Changing a nanobody against SdhE, one candidate at a time

The target is the FAD assembly factor SdhE from Methyloligella, or possibly one domain of it: MSETLELRRRRALYRATHRGSKEMDFLLGRYAGEAIGAMDDGDLTVLERLIDAPDPLLAECIYEGTRLGDAELDSLLGEIRRFHGFPAEPPQELTKN

The starting binder is a nanobody (VHH), numbered sequentially along its chain: QVQLVESGGGLVQPGGSLRLSCAASGFISDIFVMGWYRQAPGKQRELVARFYFSGGTYYADSVKGRFTISGDNAKNTVYLQMNSLKPEDTAVYYCNAILIDYGGGPSLKFYWGQGTQVTVSS

Modelled complex:
Amino acid sequence: MSETLELRRRRALYRATHRGSKEMDFLLGRYAGEAIGAMDDGDLTVLERLIDAPDPLLAECIYEGTRLGDAELDSLLGEIRRFHGFPAEPPQELTKN
Amino acid sequence: QVQLVESGGGLVQPGGSLRLSCAASGFISDIFVMGWYRQAPGKQRELVARFYFSGGTYYADSVKGRFTISGDNAKNTVYLQMNSLKPEDTAVYYCNAILIDYGGGPSLKFYWGQGTQVTVSS
């Protein structure tokens, strides 16, 4: 049974806003709340893959700009960083340990 | 409004130690991260260490094993213990906090302290 695009959007938004911490609810849920209405099924697939990642890893990617090595996930992480006002790319002298 | 106050900087010989403190005060609802950046003359500000109030720490490669960040959630304060200091650690050290500011609608805000000078020289 296929699920409607709108149902899929609502479920992804719920998962993004109910991470179990105020920090991750804000980082992911605030972005998803603004962006999800424009996402098609392909975009939602990428978002759902990101949502499945552990919160400590997501926080590292968002705060430090660490790349996962997956072009679609890294592009989405870049959008999330830009949404919150992080630099699009880390400065050359600012590197992760 | 949130204010960050650093302390603990100073002049120290190579191999010495210093302990920096940064206390956040004001209307504080949810601090996610506090940390330390440093800026040497003529260089860009660089990340040194971060303390995640949800758990975890992060260190730049240049300080790993020598610097330790810790936090006191009850006081909204972080500390940077700096051991085995080298001349290249000389910089102004800035405290940073990342939090939600509800005053103008919920948004992520970045607050900075005024900085504390650390000088490592023989």
């Amino acid at each position: 049974m296929s699920e409607t695009l709108e149902l899929r959007r609502r479920r992804a938004l719920y998962r993004a806003t109910h991470r179990g911490s105020k920090e991750m609810d804000f980082l992911l849920g605030r972005y998803a709340g603004e962006a999800i209405g424009a996402m098609d099924d392909g975009d939602l697939t990428v978002l759902e893959r990101l949502i499945d990642a552990p919160d400590p890893l997501l926080a590292e990617c968002i705060y430090e700009g660490t790349r996962l090595g997956d072009a679609e996930l890294d592009s989405l992480l870049g959008e999330i960083r830009r949404f919150h006002g992080f630099p699009a790319e880390p400065p050359q002298e600012l590197t992760k340990n | 409004q949130v204010q960050l106050v650093e302390s603990g900087g100073g002049l120290v010989q190579p191999g010495g130690s210093l302990r920096l403190s940064c206390a956040a005060s004001g209307f504080i609802s949810d601090i996610f991260v506090m940390g330390w950046y440093r800026q040497a003359p003529g260089k860009q500000r660089e990340l040194v260490a971060r303390f995640y109030f949800s758990g975890g720490t992060y260190y730049a490669d240049s300080v790993k094993g020598r610097f330790t960040i810790s936090g006191d959630n009850a006081k909204n304060t972080v500390y940077l213990q700096m051991n085995s200091l080298k001349p290249e650690d000389t910089a102004v050290y800035y405290c940073n906090a990342i939090l939600i500011d509800y005053g103008g609608g919920p948004s992520l805000k970045f607050y900075w302290g005024q900085g504390t000078q650390v000088t490592v020289s023989s």

All structures and all gains or losses in binding described here come from computation, and none has been measured.

The first candidate makes the change Leu108Phe in the nanobody's CDR3, and it ranks worse than the starting design. Leu108 lies against the target's Phe26, His84 and Phe86. Another aromatic ring might seem a natural partner for these, but with phenylalanine the model finds no dependable placement for the nanobody. A flat, rigid ring may fit this space less well than the smaller, branched leucine. The starting design remains the current lead.

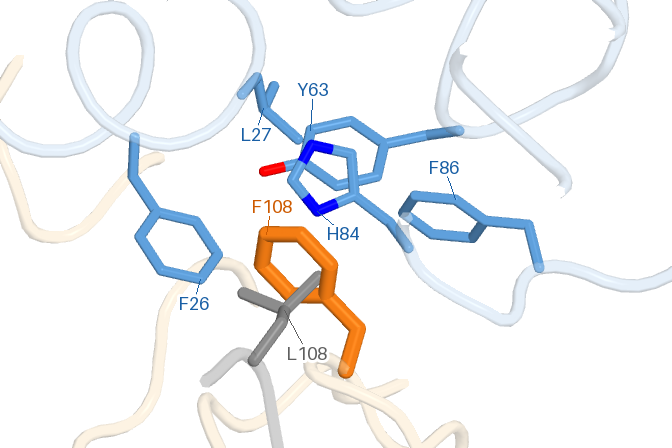
Leu108Phe near the target's Phe26, His84 and Phe86, with the old side chain in gray, the new one in orange and target residues in blue. The close-ups each come from a single predicted structure, whose polar contacts are dashed; the text goes by what most predictions agree on, which may be fewer bonds.

Tyr52Trp, in CDR2, is predicted to destabilize the complex. The binder's tyrosine rests on the target's Tyr63 and hydrogen bonds to its Glu64. Tryptophan is bulkier and carries its hydrogen-bond donor in a different place, so it may crowd this spot, although the modelled complex is too uncertain to show its contacts. The change is dropped.

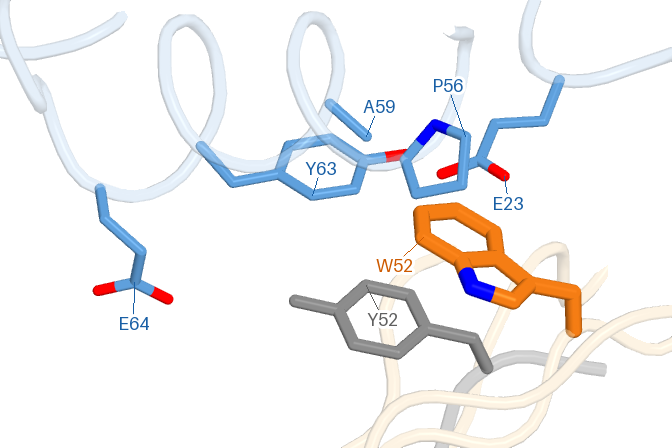
Tyr52Trp, with target residues including Glu23, Tyr63 and Glu64.

With Ile100Phe in CDR3, the design ranks worse. Isoleucine makes a nonpolar contact with the target's Phe26. Phenylalanine keeps that nonpolar character but alters both size and shape, and no reliable binding arrangement emerges. Isoleucine stays.

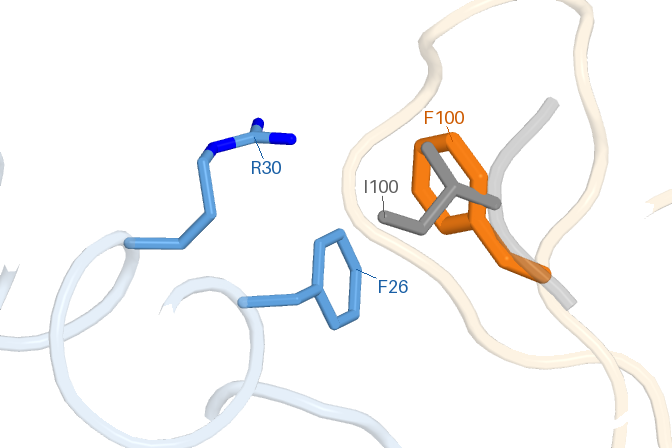
Ile100Phe beside the target's Phe26 and Arg30.

The next candidate combines Val33Met in CDR1 with Ile98Phe/Leu108Phe in CDR3, and it ranks worse than the current lead. The binder's Val33 and Ile98 both touch the target's Tyr63, while Leu108 meets the aromatic group around the target's Phe26. All three replacements are larger, and the nanobody's position becomes uncertain. Leu108Phe is already unfavorable alone, so this result says little about the other two changes. None is kept.

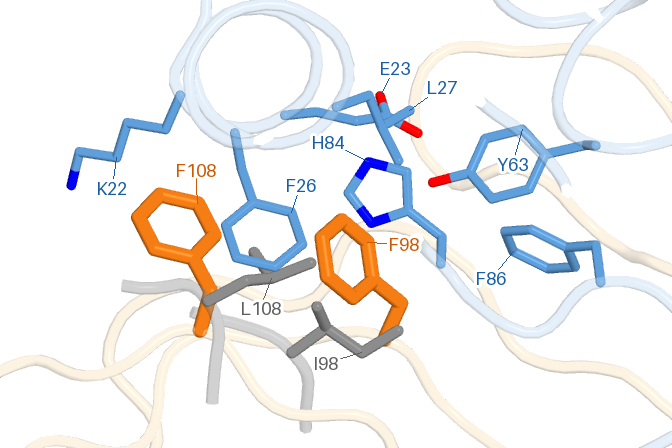
Leu108Phe and Ile98Phe, with target residues including Phe26, Tyr63, His84 and Phe86.

Arg50Thr/Tyr58His/Ser107Glu, spanning CDR2 and CDR3, is predicted to destabilize the complex. The binder's Arg50 forms a salt bridge with the target's Glu64 and a hydrogen bond to the backbone of its Tyr63. Tyr58 also leans on that glutamate, whereas Ser107 only grazes the target's Phe26. Threonine is short and uncharged, so losing the salt bridge is a plausible cause. However, the changes come together and give no trustworthy structure, which leaves the blame unassigned. The current lead is unchanged.

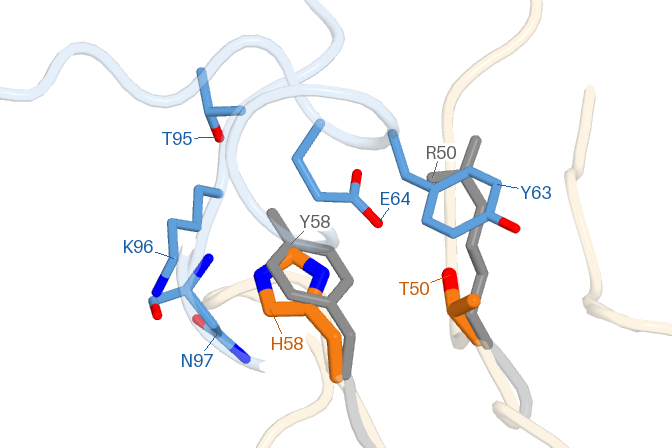
Tyr58His and Arg50Thr, with the variant laid onto the earlier design's pose, near the target's Tyr63 and Glu64.

Ser107Gly, in CDR3, ranks better. Like the serine before it, the glycine only brushes the target's Phe26, so the contacts do not explain the gain. Glycine permits backbone angles that other residues disfavor and might help the loop settle in this design, but that is conjecture. This candidate becomes the current lead.

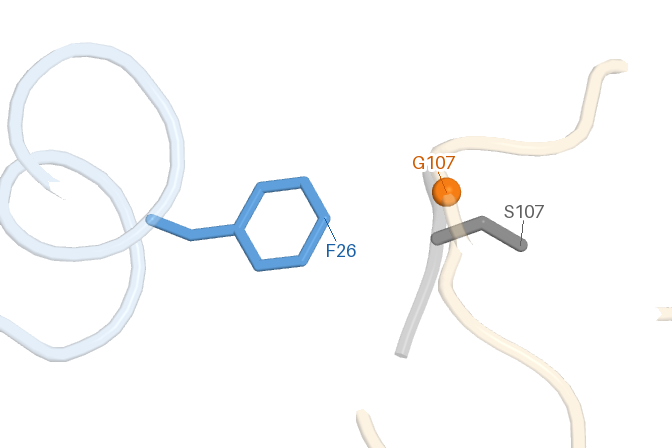
Ser107Gly next to the target's Phe26.

The change Val33Tyr, in CDR1, is predicted to destabilize the complex greatly. Valine offers a compact nonpolar surface to the target's Tyr63. With a much longer aromatic side chain in its place, the model cannot position the nanobody with confidence. The likely reading is that there is little spare room here, and valine is retained.

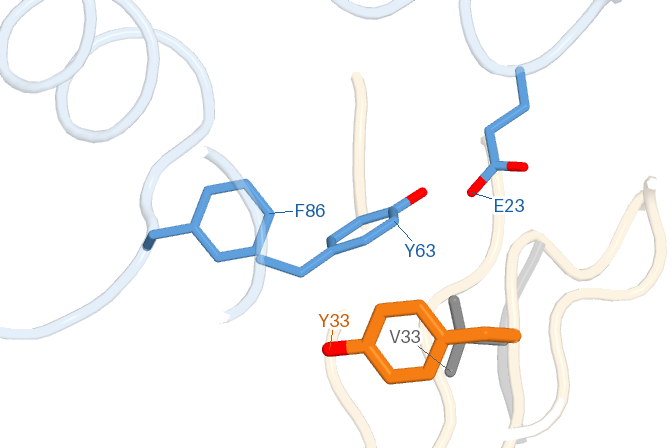
Val33Tyr with the target's Glu23, Tyr63 and Phe86.

Phe110Arg, in CDR3, ranks far worse than the current lead. The binder's phenylalanine lies against Gly85 and Phe86 in a loop of the target. Arginine replaces that ring with a flexible, charged side chain that is costly to withdraw from water, and the predicted complex loses definition. This patch appears to need a nonpolar partner, so Phe110 stays.

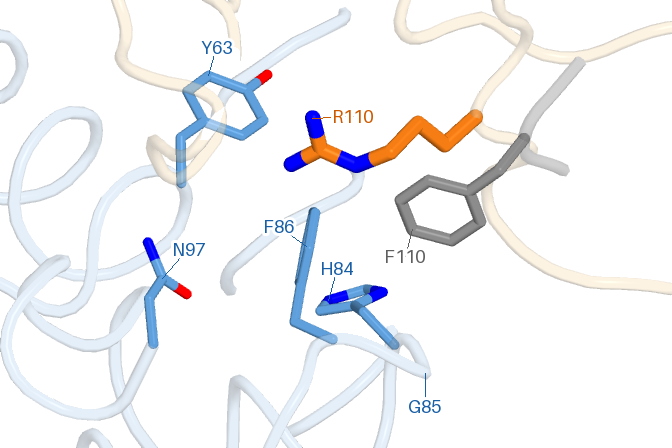
Phe110Arg, with target residues including His84, Gly85 and Phe86.

The candidate carrying Asp30Trp/Val33Met in CDR1 and Asn96Ser in CDR3 also ranks far worse. In the current lead, Asp30 forms a salt bridge with the target's Lys22, Val33 meets its Tyr63, and Asn96 has no persistent contact. Tryptophan cannot preserve the charge pair, and methionine again lengthens position 33. With three changes and no credible structure, the cause cannot be isolated, and all three are discarded.

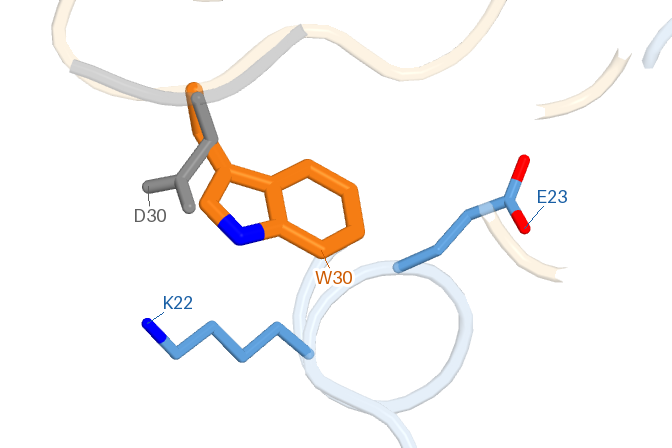
Asp30Trp, with the variant laid onto the earlier design's pose, near the target's Lys22 and Glu23.

Ile100Phe is now tried on the lead that carries Gly107, and the result is a large predicted destabilization. Once more, isoleucine's contact with the target's Phe26 gives way to an unresolved binding arrangement. The same direction in two backgrounds strengthens the inference that an aliphatic side chain fits here better than a ring. The current lead stands.

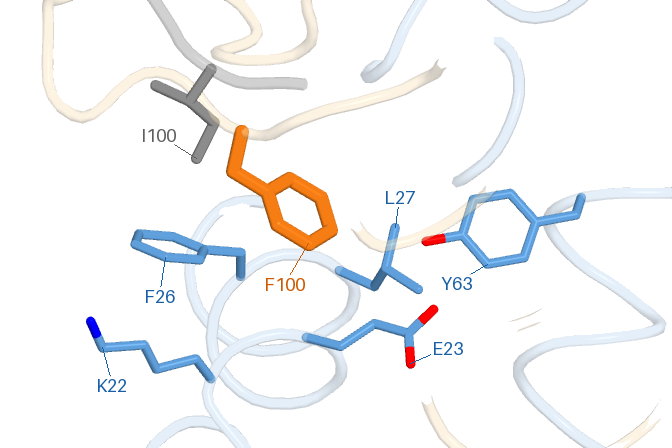
Ile100Phe, with target residues including Glu23, Phe26 and Leu27.

Tyr52Gly, in CDR2, is predicted to stabilize the complex. The change gives up the tyrosine's contact with the target's Tyr63 and its hydrogen bond to Glu64, and glycine makes no lasting contact of its own. The whole nanobody shifts, however. Its framework residue Tyr37 now touches and hydrogen bonds to the target's Glu64, and its Phe32 reaches the target's Leu27. In exchange, the binder loses the salt bridge from Asp30 to the target's Lys22, the hydrogen bond from Ser54 to Glu23, and the contact from Gln44 to Glu93.

Taken with the tryptophan result, this suggests that bulk at position 52 obstructs a more favorable fit. A side chain can make good contacts and still hold back the interface as a whole. The Gly52 design becomes the current lead.

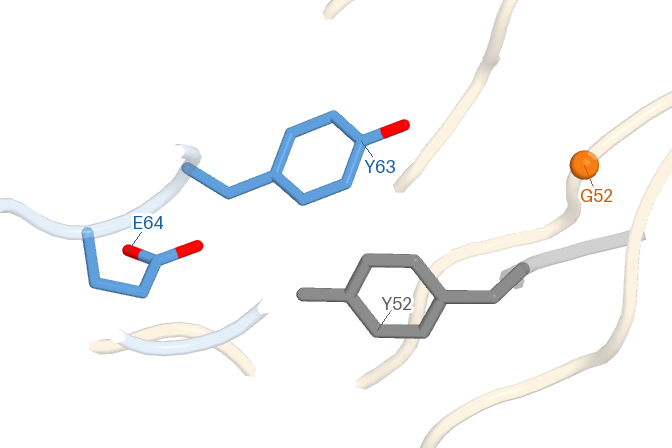
Tyr52Gly beside the target's Tyr63 and Glu64.

Gly55Asp/Tyr58His in CDR2, together with Gly103Ser in CDR3, ranks better. Gly55 is only marginally in touch with the target's Glu23. Aspartate settles against that residue, hydrogen bonds to it through its own backbone, and also hydrogen bonds to the target's Ser21. The neighboring binder residues join in: the backbones of Phe53 and Ser54 bond to the target's Glu23, and Ser54 bonds to the backbone of its Lys22.

This network may outweigh the repulsion expected from placing aspartate near a glutamate. Positions 58 and 103 have no steady contact before or after, which makes Asp55 the most visible explanation, though it is not tested alone. All three changes are carried forward.

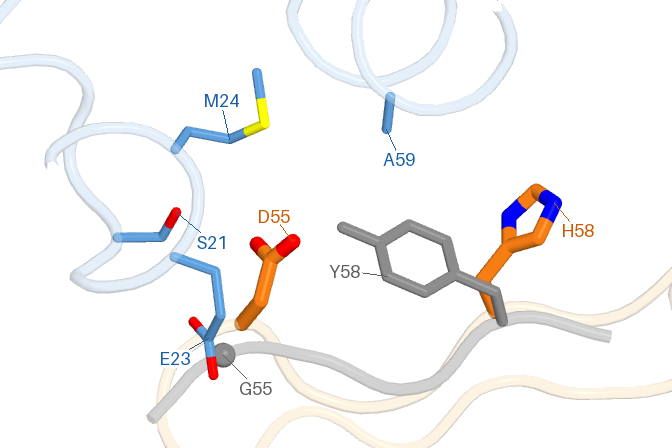
Gly55Asp and Tyr58His with the target's Ser21, Glu23, Met24 and Ala59.

Val33Asn/Arg50Ile/Gly52Gln, across CDR1 and CDR2, is predicted to destabilize the complex severely. Asn33 trades valine's nonpolar contact with the target's Tyr63 for a hydrogen bond. Ile50 still touches that tyrosine but cannot form arginine's salt bridge with Glu64, and Gln52 presses on the target's Glu23.

The nanobody shifts again. Its Asp55 gains hydrogen bonds to the target backbone at Lys22 and Glu23, and its Ile98 reaches the target's Phe86. Meanwhile, its Phe32 leaves the target's Tyr63 and its Tyr37 leaves Glu64. The new bonds seem not to compensate for the weakened hold on Tyr63 and Glu64, although no single change can be blamed. The candidate is set aside.

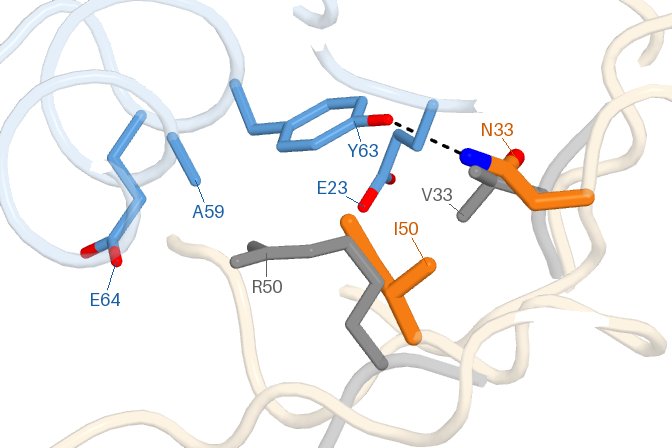
Arg50Ile and Val33Asn with the target's Glu23, Ala59, Tyr63 and Glu64.

Phe32Leu/Asp55Gly/Phe110Arg, with one change in each CDR, ranks far worse. The binder's Phe32 spans the target's Glu23, Phe26, Leu27 and Tyr63, a surface that leucine would probably cover less fully. Glycine removes the aspartate side chain beside the target's Ser21 and Glu23, and arginine replaces the ring lying on its Gly85, Phe86 and Pro87. No convincing complex results. Because Phe110Arg is strongly unfavorable alone, the cost of the other changes is unknown. The current lead is retained.

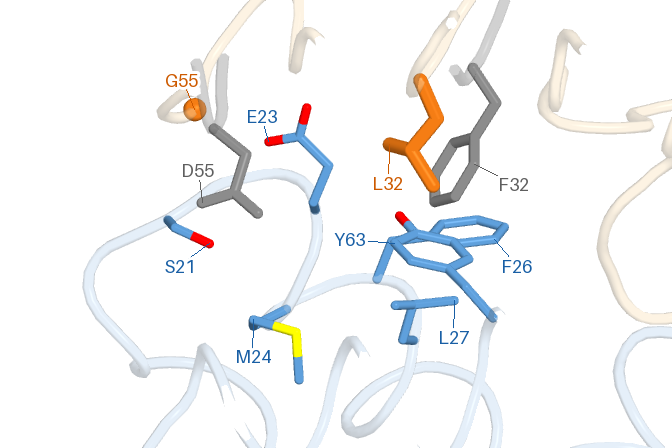
Phe32Leu and Asp55Gly, with target residues including Ser21, Glu23, Phe26, Leu27 and Tyr63.

With Asp55His in CDR2, the design ranks worse. Histidine removes the negative charge near the target's Glu23 while still touching it and hydrogen bonding to Ser21. Yet the backbone hydrogen bonds from binder positions 54 and 55 to Glu23 disappear, and a new contact between the framework's Arg45 and the target's Pro91 is not enough to offset the decline. The loop's geometry appears to matter more than relieving the like-charge pair, so Asp55 stays.

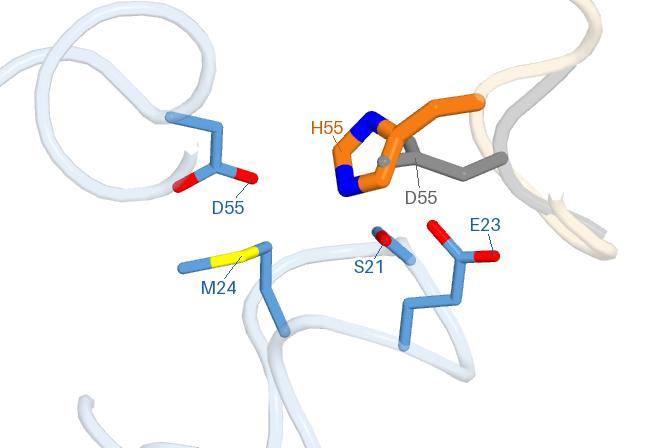
Asp55His with the target's Ser21, Glu23, Met24 and Asp55.

Ser29Asp/Phe53Tyr/Gly107Ser, again with one change in each CDR, is predicted to stabilize the complex. Position 29 stays out of steady contact, and Tyr53 keeps phenylalanine's backbone hydrogen bond to the target's Glu23. Position 107 returns to serine, and its glancing contact moves from the target's His84 to Phe26. Nearby, the binder's Pro106 gains a contact with the target's Phe26 and a backbone hydrogen bond to its Arg30, while Leu108 loses a backbone-to-backbone bond with His84. The framework's Arg45 also meets the target's Pro91.

A small rearrangement of CDR3 may contribute, but the credit belongs to the three changes together, and the earlier advantage of Gly107 may depend on its background. This candidate becomes the current lead.

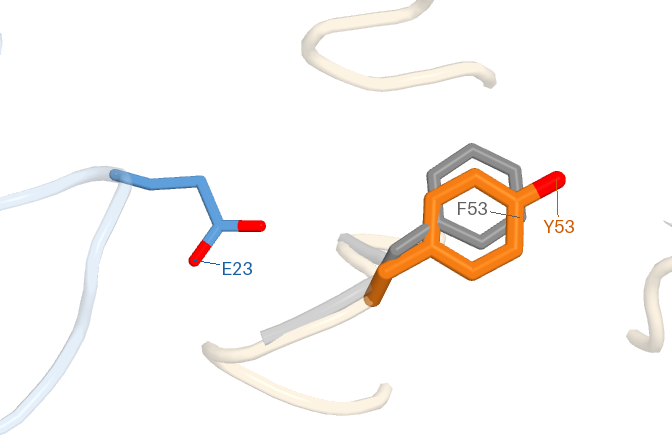
Phe53Tyr next to the target's Glu23.

That design is the best overall. It ranks far better than the start, has a confidently predicted interface, and carries Ser29Asp/Tyr52Gly/Phe53Tyr/Gly55Asp/Tyr58His/Gly103Ser.

Its sequence is: QVQLVESGGGLVQPGGSLRLSCAASGFIDDIFVMGWYRQAPGKQRELVARFGYSDGTHYADSVKGRFTISGDNAKNTVYLQMNSLKPEDTAVYYCNAILIDYSGGPSLKFYWGQGTQVTVSS

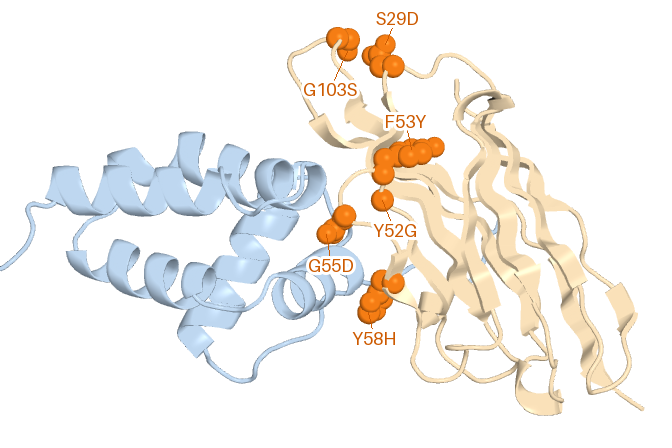
The whole final complex, with the target in pale blue, the binder in pale orange and the side chains that differ from the start as orange spheres.

Against this target, the predictions favor nonpolar side chains of well-matched size on the surface formed by its Phe26, Leu27, Tyr63, His84 and Phe86. The binder's Phe32 bridges Phe26, Leu27 and Tyr63, its compact Val33 and Ile98 meet Tyr63, its Leu108 lies among Phe26, His84 and Phe86, and its Phe110 covers Gly85 and Phe86. Aromatic replacements at binder positions 33, 100 and 108 are disfavored, as is arginine at 110.

Around that surface, the favored design answers the target's Glu64 with a positive charge from Arg50 and a hydrogen bond from Tyr37. Its CDR2 residues 53 to 55 hydrogen bond to the target's Lys22 and Glu23, largely through backbone atoms, with aspartate preferred to histidine at 55 despite the neighboring negative charge. The predictions also favor glycine over a large ring at binder position 52, apparently because the space lets the nanobody settle into this arrangement.